Fitting a helical minibinder to a PemK/MazF toxin

How does a small protein cover exposed hydrophobic side chains while satisfying the polar groups around them? This site on a type II toxin-antitoxin system PemK/MazF family toxin from Limosilactobacillus mixes aromatic and sulfur-containing residues with acids and open stretches of backbone. Burying nonpolar surface is generally favorable, but polar groups that give up water need new partners.

The target sequence is: MNRFQAPKQGDILWVNLNPTQGYEQQGKRPVLVVSNDDFNELCGGMVKIASITSTMRPFPLHVQVPAGLPIHGMVKLEQERSVDLSYRGYDYACHTDSQFMAKVLKIIGRTY

The starting binder, 63 residues long, is: ESRLERAMLDQAPPKTRRELRRYFREFRRKNAKNGRVSRRALVEAYREFMNRIRAAKLAELLQ

This is the structural model for those sequences.
């Protein structure tokens, strides 16, 4: 039985958010996994992610990625969305921390 | 309530959970085959519901 290898909440991944052909690795972008571990395991490859931009211009609902990680930039929480990672695939980059994720989740809650 | 539904409810912002639970109940009533709805169908229903609620809120916040 093939199982989707679920990421964990707080992971930063490389994902092709705009794959049309799948012939080459174009448009892979860093994303923060915001959905909880049970959701990631149980929802058939569906996870909720927020894109990370290198643009440091202030914008509502952007949160800076913690220092000391190999991924830099701002998490765009207004762009949180569901994606099917079993279809798109992903590469693991790093893992944030629970303190950062508590801040992220609080901000996401304000957008509903 | 299945493990899948609980996972989705736990993921949802607390203030959306009552309406989401109601939505799941109605979705199951309307779409069940042999008393069941597929995992894929329920996950897609979740995605559509949450996207709709959020889109209106984001428009307000980003004006």
């Amino acid at each position: 039985m093939n199982r989707f290898q679920a990421p964990k909440q707080g992971d930063i991944l490389w994902v092709n958010l705009n794959p049309t052909q799948g012939y080459e690795q174009q448009g892979k972008r860093p994303v923060l996994v915001v959905s909880n571990d049970d959701f990631n395991e149980l929802c058939g490859g569906m996870v909720k992610i927020a894109s990370i931009t290198s643009t440091m211009r202030p914008f509502p609902l952007h949160v800076q990625v913690p220092a000391g990680l190999p991924i830099h930039g701002m998490v765009k929480l207004e762009q949180e969305r569901s994606v099917d990672l079993s279809y798109r695939g992903y590469d693991y980059a790093c893992h944030t921390d629970s303190q950062f994720m508590a801040k992220v989740l609080k901000i996401i809650g304000r957008t509903y | 309530e299945s493990r899948l539904e609980r996972a989705m409810l736990d993921q949802a912002p607390p203030k959306t959970r009552r309406e989401l639970r109601r939505y799941f109940r109605e979705f199951r009533r309307k779409n069940a085959k042999n008393g069941r709805v597929s995992r894929r169908a329920l996950v897609e229903a979740y995605r559509e519901f949450m996207n709709r609620i959020r889109a209106a809120k984001l428009a307000e916040l980003l004006q």

Every structure and outcome here is computed, and none is measured in an experiment. Each step mutates the baseline, meaning the best design so far, and a variant takes its place only by ranking better.

Step 1. What do Q11K in the binder's first helix and K57R in its third do?

Prediction: The variant ranks far worse and has no reliable pose. In the baseline, Q11 lies against target S35, F39 and K48 and hydrogen bonds with N36, while binder K57 rests on target T111 and Y112. Trading a neutral amide for a positive charge beside target K48 may be costly, though the pair leaves the cause open.

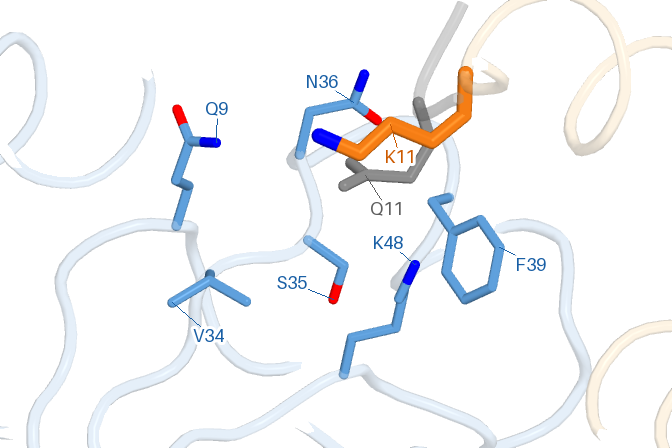
Q11K near target S35, N36, F39 and K48, with the old side chain gray, the new one orange and target residues blue. Throughout, dashed lines are the polar contacts of just the one model drawn; the text counts only contacts that most of the models share.

Step 2. How about V43I and R54H, both in the third helix?

Prediction: Predicted affinity is much lower, and the binder cannot be placed with confidence. V43 normally covers target C43 and M46. R54 forms a salt bridge with target E80 and hydrogen bonds to T111 and the backbone of L77 and E80. Histidine, shorter and mostly neutral, probably cannot sustain that network.

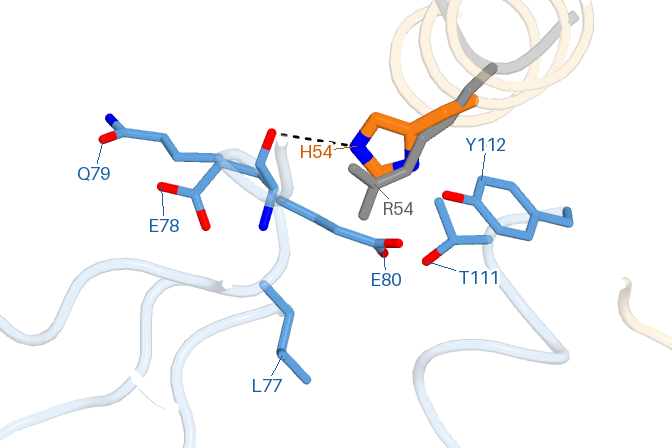
R54H among target L77, E80, T111 and Y112.

Step 3. What happens with Y46S and L62T on the same helix?

Prediction: This is expected to be a much weaker binder. Y46 leans on target F39, a contact the small serine gives up. Position 62 only grazes the target with either side chain. Lost aromatic packing is the likelier cause, and a new contact between binder P13 and target G109 does not compensate.

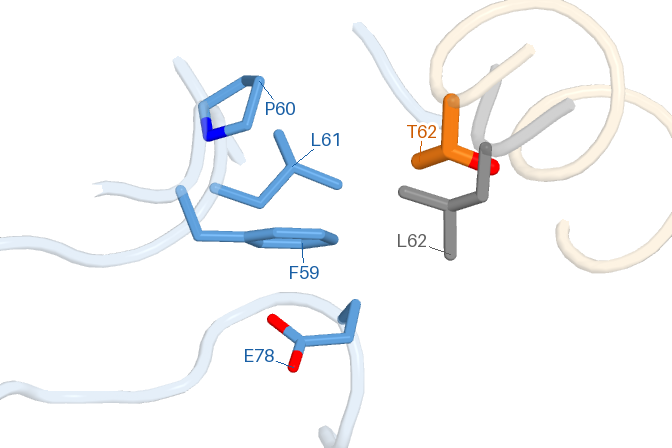
L62T beside target F59, L61 and E78.

Step 4. What if the first helix takes R3W and the following loop takes P13I?

Prediction: The design ranks far worse, with no dependable binding arrangement. Originally, R3 touches target L42 and P13 sits against target Y112. Removing proline may loosen the loop, or tryptophan may be too bulky for its spot.

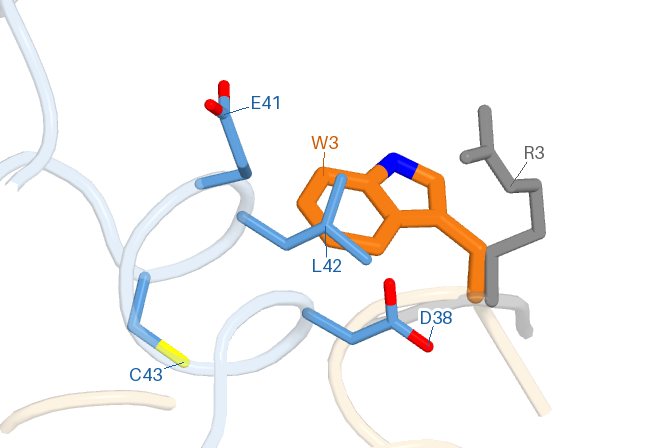
R3W, with the variant laid onto the earlier pose, near target D38, E41, L42 and C43.

Step 5. How does K57R fare with L62H, near the binder's end?

Prediction: Modelled affinity falls a long way. R57 keeps the packing against target T111 and Y112 and adds a hydrogen bond to the Y112 backbone. H62 loses leucine's faint contact with target F59, L61 and E78. These modest changes do not explain so large a drop.

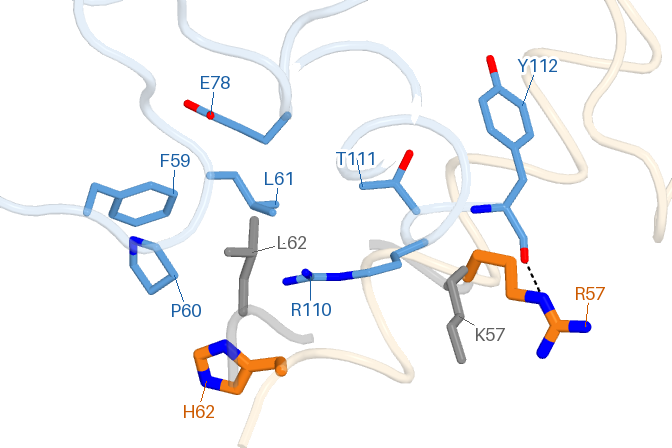
K57R and L62H with target F59, L61, E78, T111 and Y112.

Step 6. What does V43I do in combination with R54K?

Prediction: The variant ranks better, and both mutations enter the baseline. I43 covers target C43 and M46, as valine does. K54 retains the salt bridge with target E80 and hydrogen bonds to T111 and the L77 backbone, though it lacks the bond to the E80 backbone. Binder K15 also gains a hydrogen bond to the backbone of target G109.

This variant differs from step 2 only at position 54, so lysine is clearly favored over histidine, plausibly for its reach and charge. Which mutation supplies the gain over the start is unresolved.

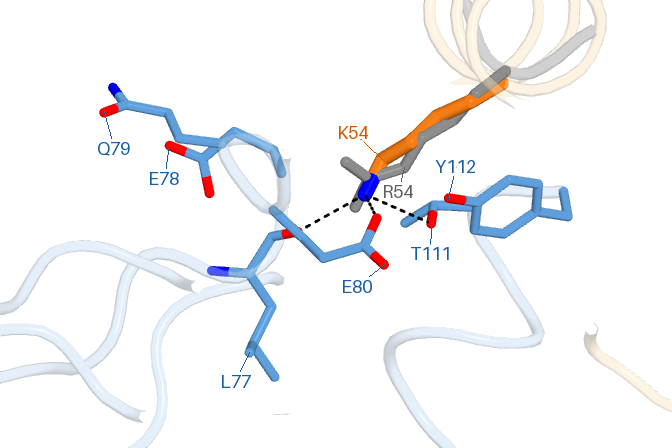
R54K among target L77, E80, T111 and Y112.

Step 7. What follows from R39E and K54L in the third helix?

Prediction: A far weaker binder is expected, and no trustworthy pose emerges. Binder R39 donates a hydrogen bond to the backbone of target L42, which a charged glutamate side chain cannot do. Leucine likewise cannot replace the salt bridge from K54 to target E80. Either loss could matter.

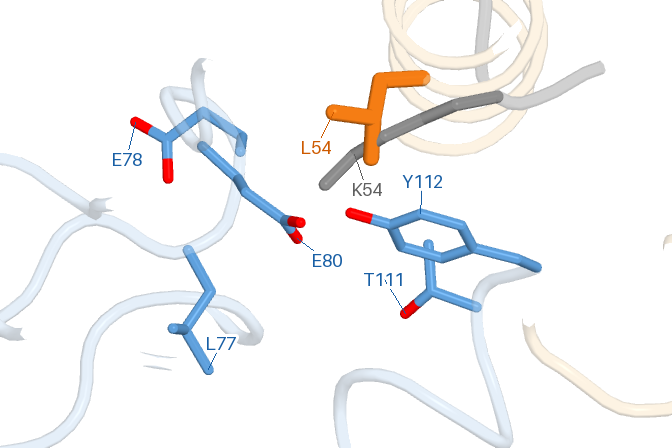
K54L near target L77, E80 and T111.

Step 8. How do P13D in the loop and L58F in the third helix compare with the baseline?

Prediction: They rank far worse, leaving the binder's placement uncertain. P13 ordinarily meets target Y112, and L58 fits against target E78 and T111. Aspartate may be a poor neighbor for the tyrosine ring, and phenylalanine may not fit where leucine does.

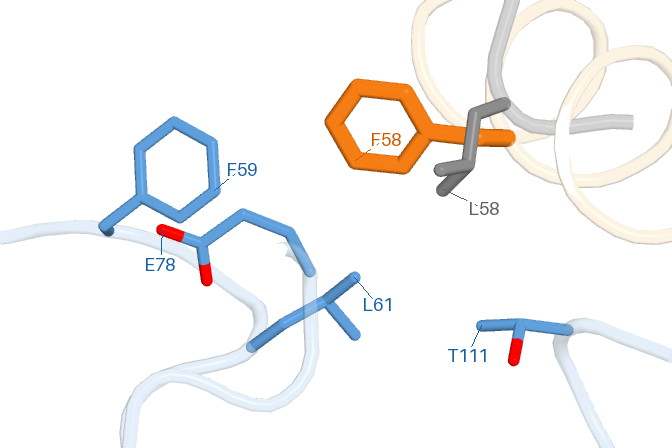
L58F beside target F59, L61, E78 and T111.

Step 9. What about T16V in the second helix with L61W in the third?

Prediction: Predicted affinity is far lower. Both positions previously just skim the target, whereas V16 now packs against target Y112 and W61 against target F59 and L61. Binder N51 also gains a hydrogen bond to the backbone of target S82. However, binder A7, M8 and K15 lose their respective contacts with target D38, F39 and G109. The new packing may come at the expense of the fit elsewhere.

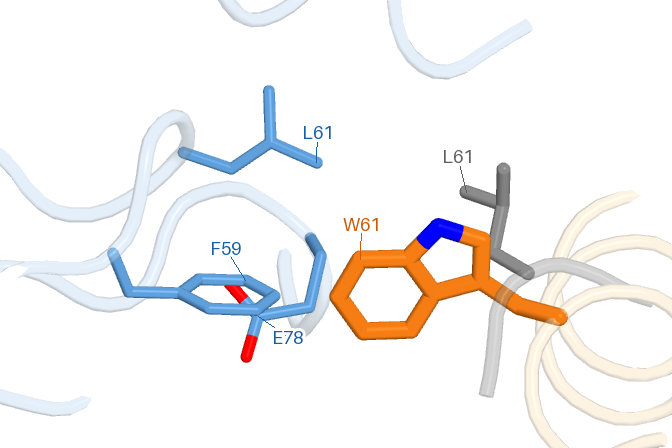
Binder L61W near target F59, L61 and E78, with the old binder laid onto the new pose.

Step 10. What is the effect of I43F with K54E?

Prediction: The design ranks far worse and lacks a credible pose. Glutamate puts a negative charge where K54 pairs with target E80, so repulsion is a reasonable suspect. Phenylalanine may also crowd target C43 and M46, where I43 sits.

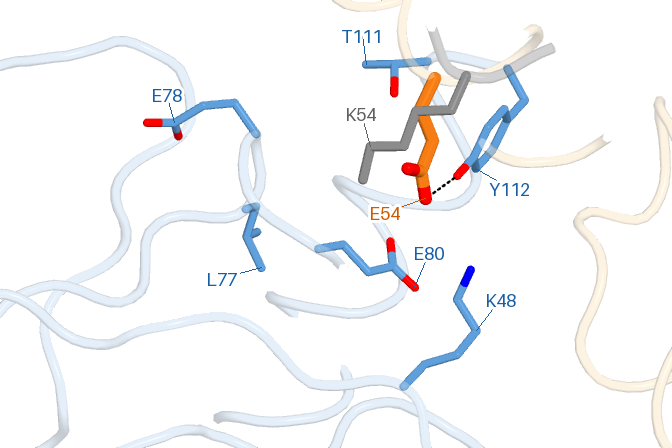
K54E with target K48, E78, E80 and T111.

Step 11. Where do the neighboring mutations K57R and L58D lead?

Prediction: Binding is expected to be much weaker. D58 loses leucine's hold on target E78 and T111, and R57 touches target T111 but not Y112. Binder M50 also leaves target Y112, while binder K15 and K54 lose hydrogen bonds to the target backbone at G109 and L77. An acid near target E78 may unsettle this whole region.

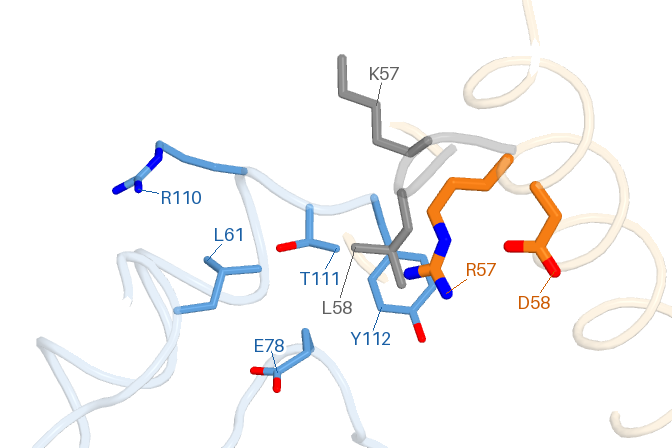
K57R and L58D beside target E78, T111 and Y112.

Step 12. What if I43F is paired with L58R?

Prediction: Computed affinity is far lower, with no reliable structure to inspect. The mutations replace branched hydrophobic residues that meet target C43 and M46 at one end of the site and E78 and T111 at the other. Both positions may prefer aliphatic side chains, although neither is tested alone.

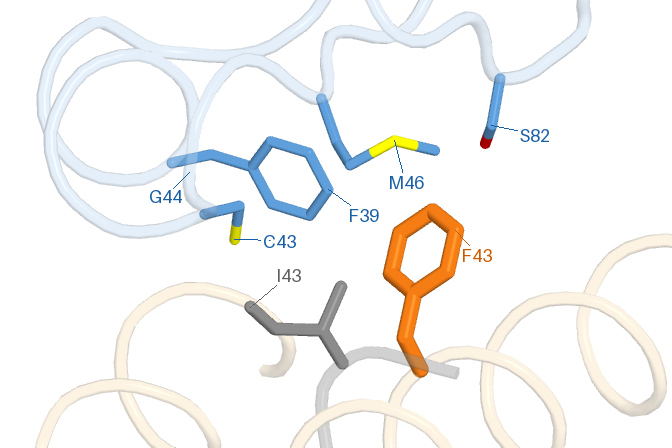
I43F near target F39, C43, G44 and M46.

Step 13. What comes of D10A in the first helix and T16S in the second?

Prediction: The pair ranks far worse. Position 10 brushes target N36 either way, and S16 loses threonine's slight contact with target Y112. Binder K15 loses its bond to target G109 and its packing on Y112. Binder K54 trades a hydrogen bond to target T111 for one to the E80 backbone, and binder L61 settles against target T111. Peripheral mutations seem able to disturb central contacts, though how is unclear.

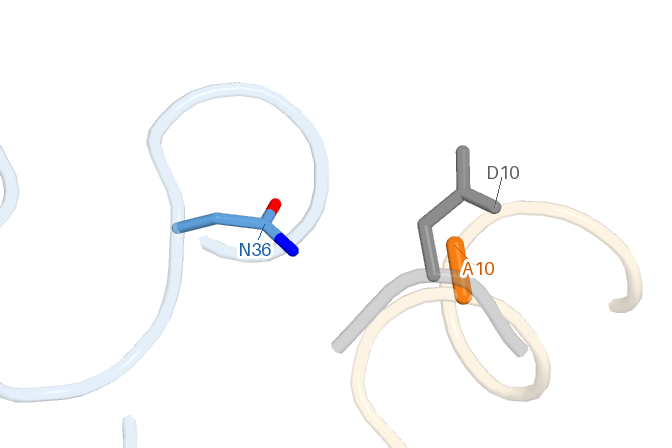
D10A beside target N36.

Step 14. How does the binder respond to K54H and K57R?

Prediction: It is expected to be a far weaker binder, and its pose is unresolved. In the baseline, both lysines lie against target T111 and Y112, and K54 pairs with target E80. As in step 2, histidine may lack the length and charge for that job.

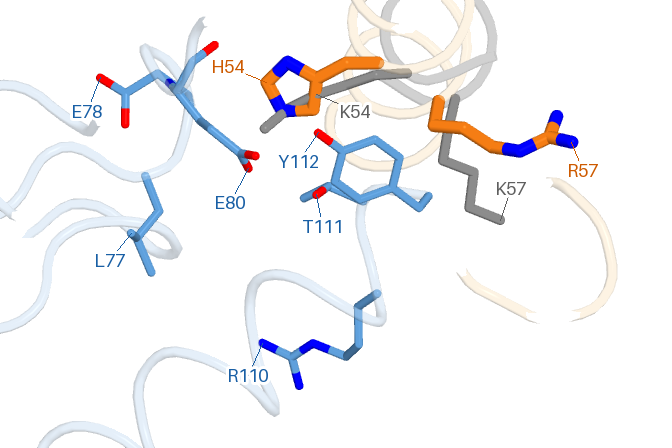
K54H and K57R with target L77, E80, T111 and Y112.

Step 15. What do N51D and K57R do together in the third helix?

Prediction: Predicted affinity is higher, and both mutations are carried forward. R57 preserves the packing against target T111 and Y112 and adds a hydrogen bond to the backbone of target R110. Position 51 has no lasting target contact before or after. The new bond is a tempting explanation, but K57R also appears in several variants that rank far worse, and an indirect contribution from D51 cannot be excluded.

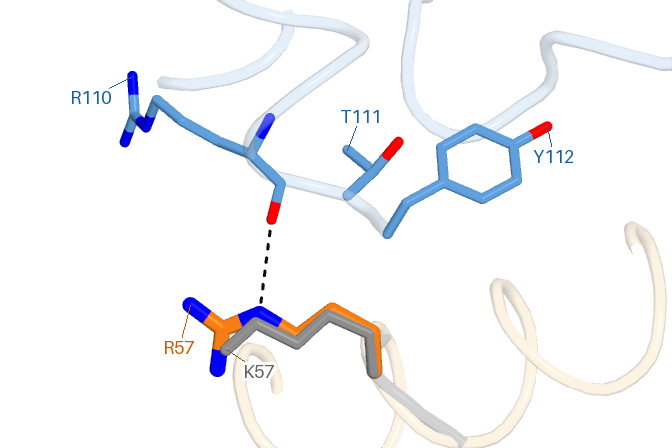
K57R beside target R110, T111 and Y112.

Step 16. What happens when the first helix takes A7V and M8Q?

Prediction: The variant ranks better and becomes the baseline. A7 contacts target D38 and L42, whereas V7 meets target D38 and F39. M8 packs against target F39, but Q8 only grazes it and target C43. Valine may take over the covering of that ring, letting position 8 be polar, though neither mutation can be credited alone.

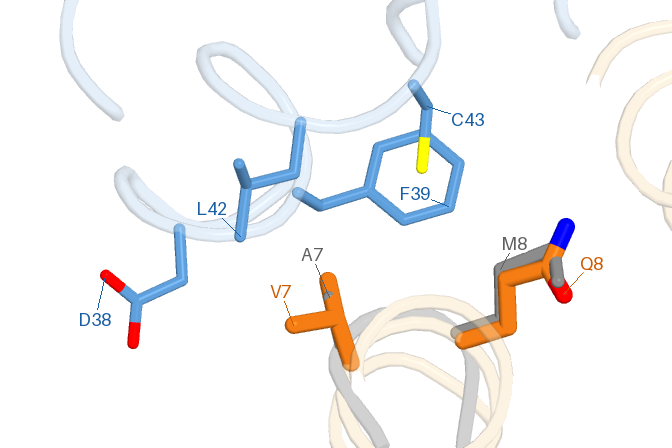
A7V and M8Q near target D38, F39, L42 and C43.

Step 17. How do R47M and I53V in the third helix fare?

Prediction: The design ranks worse, so the baseline stands. R47 lies along target M46 and S82, and I53 touches target Y112. Neither replacement keeps a steady contact, and the binder shifts position. The shorter side chains may simply fail to span the gap.

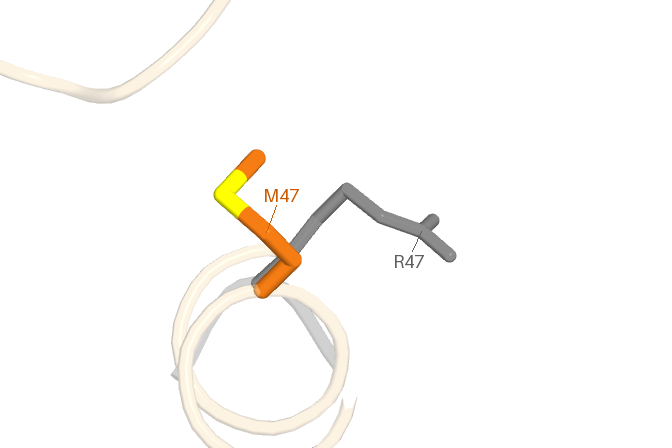
R47M, with the old binder laid onto the new pose and no target residue near enough to draw.

The best design overall comes from step 16 and carries A7V, M8Q, V43I, N51D, R54K and K57R. It ranks far better than the start, and its interface is predicted with confidence.

Its sequence is: ESRLERVQLDQAPPKTRRELRRYFREFRRKNAKNGRVSRRALIEAYREFMDRIKAARLAELLQ

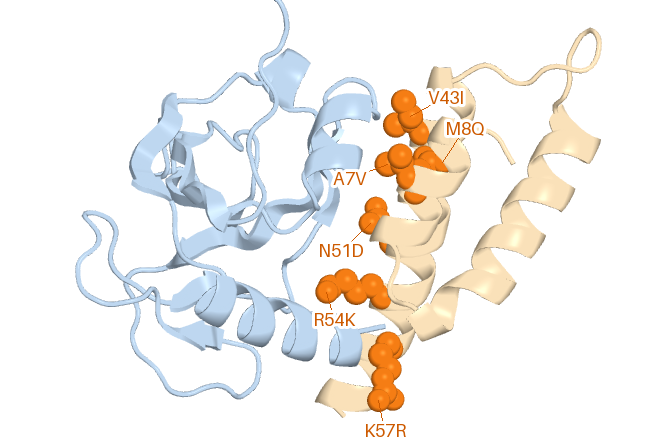
The whole final complex, with the target pale blue, the binder pale orange and side chains that differ from the start as orange spheres.

What does this target want from a binder? Around target F39, C43 and M46, the predictions favor well-fitted nonpolar cover: valine at binder position 7, isoleucine at 43, an aromatic ring at 46 and the long arm of arginine at 47. Alongside, binder Q11 offers a neutral amide to target N36, while binder R39 and R40 donate hydrogen bonds to the target backbone.

Around target E80, T111 and Y112, they favor a long, positively charged side chain at binder position 54, the best-supported preference here. Binder P13, K15, M50 and I53 surround the target's terminal tyrosine, binder R57 reaches the nearby backbone, and binder L58 covers target E78 and T111.

The predictions argue against histidine, leucine or glutamate at binder position 54, phenylalanine at 43, replacing P13 or L58, and shortening the side chains at 46, 47 and 53. Because the mutations come in pairs, these warnings are inferences. Even lightly engaged positions deserve care, and a new contact is best judged by what happens to the rest of the interface.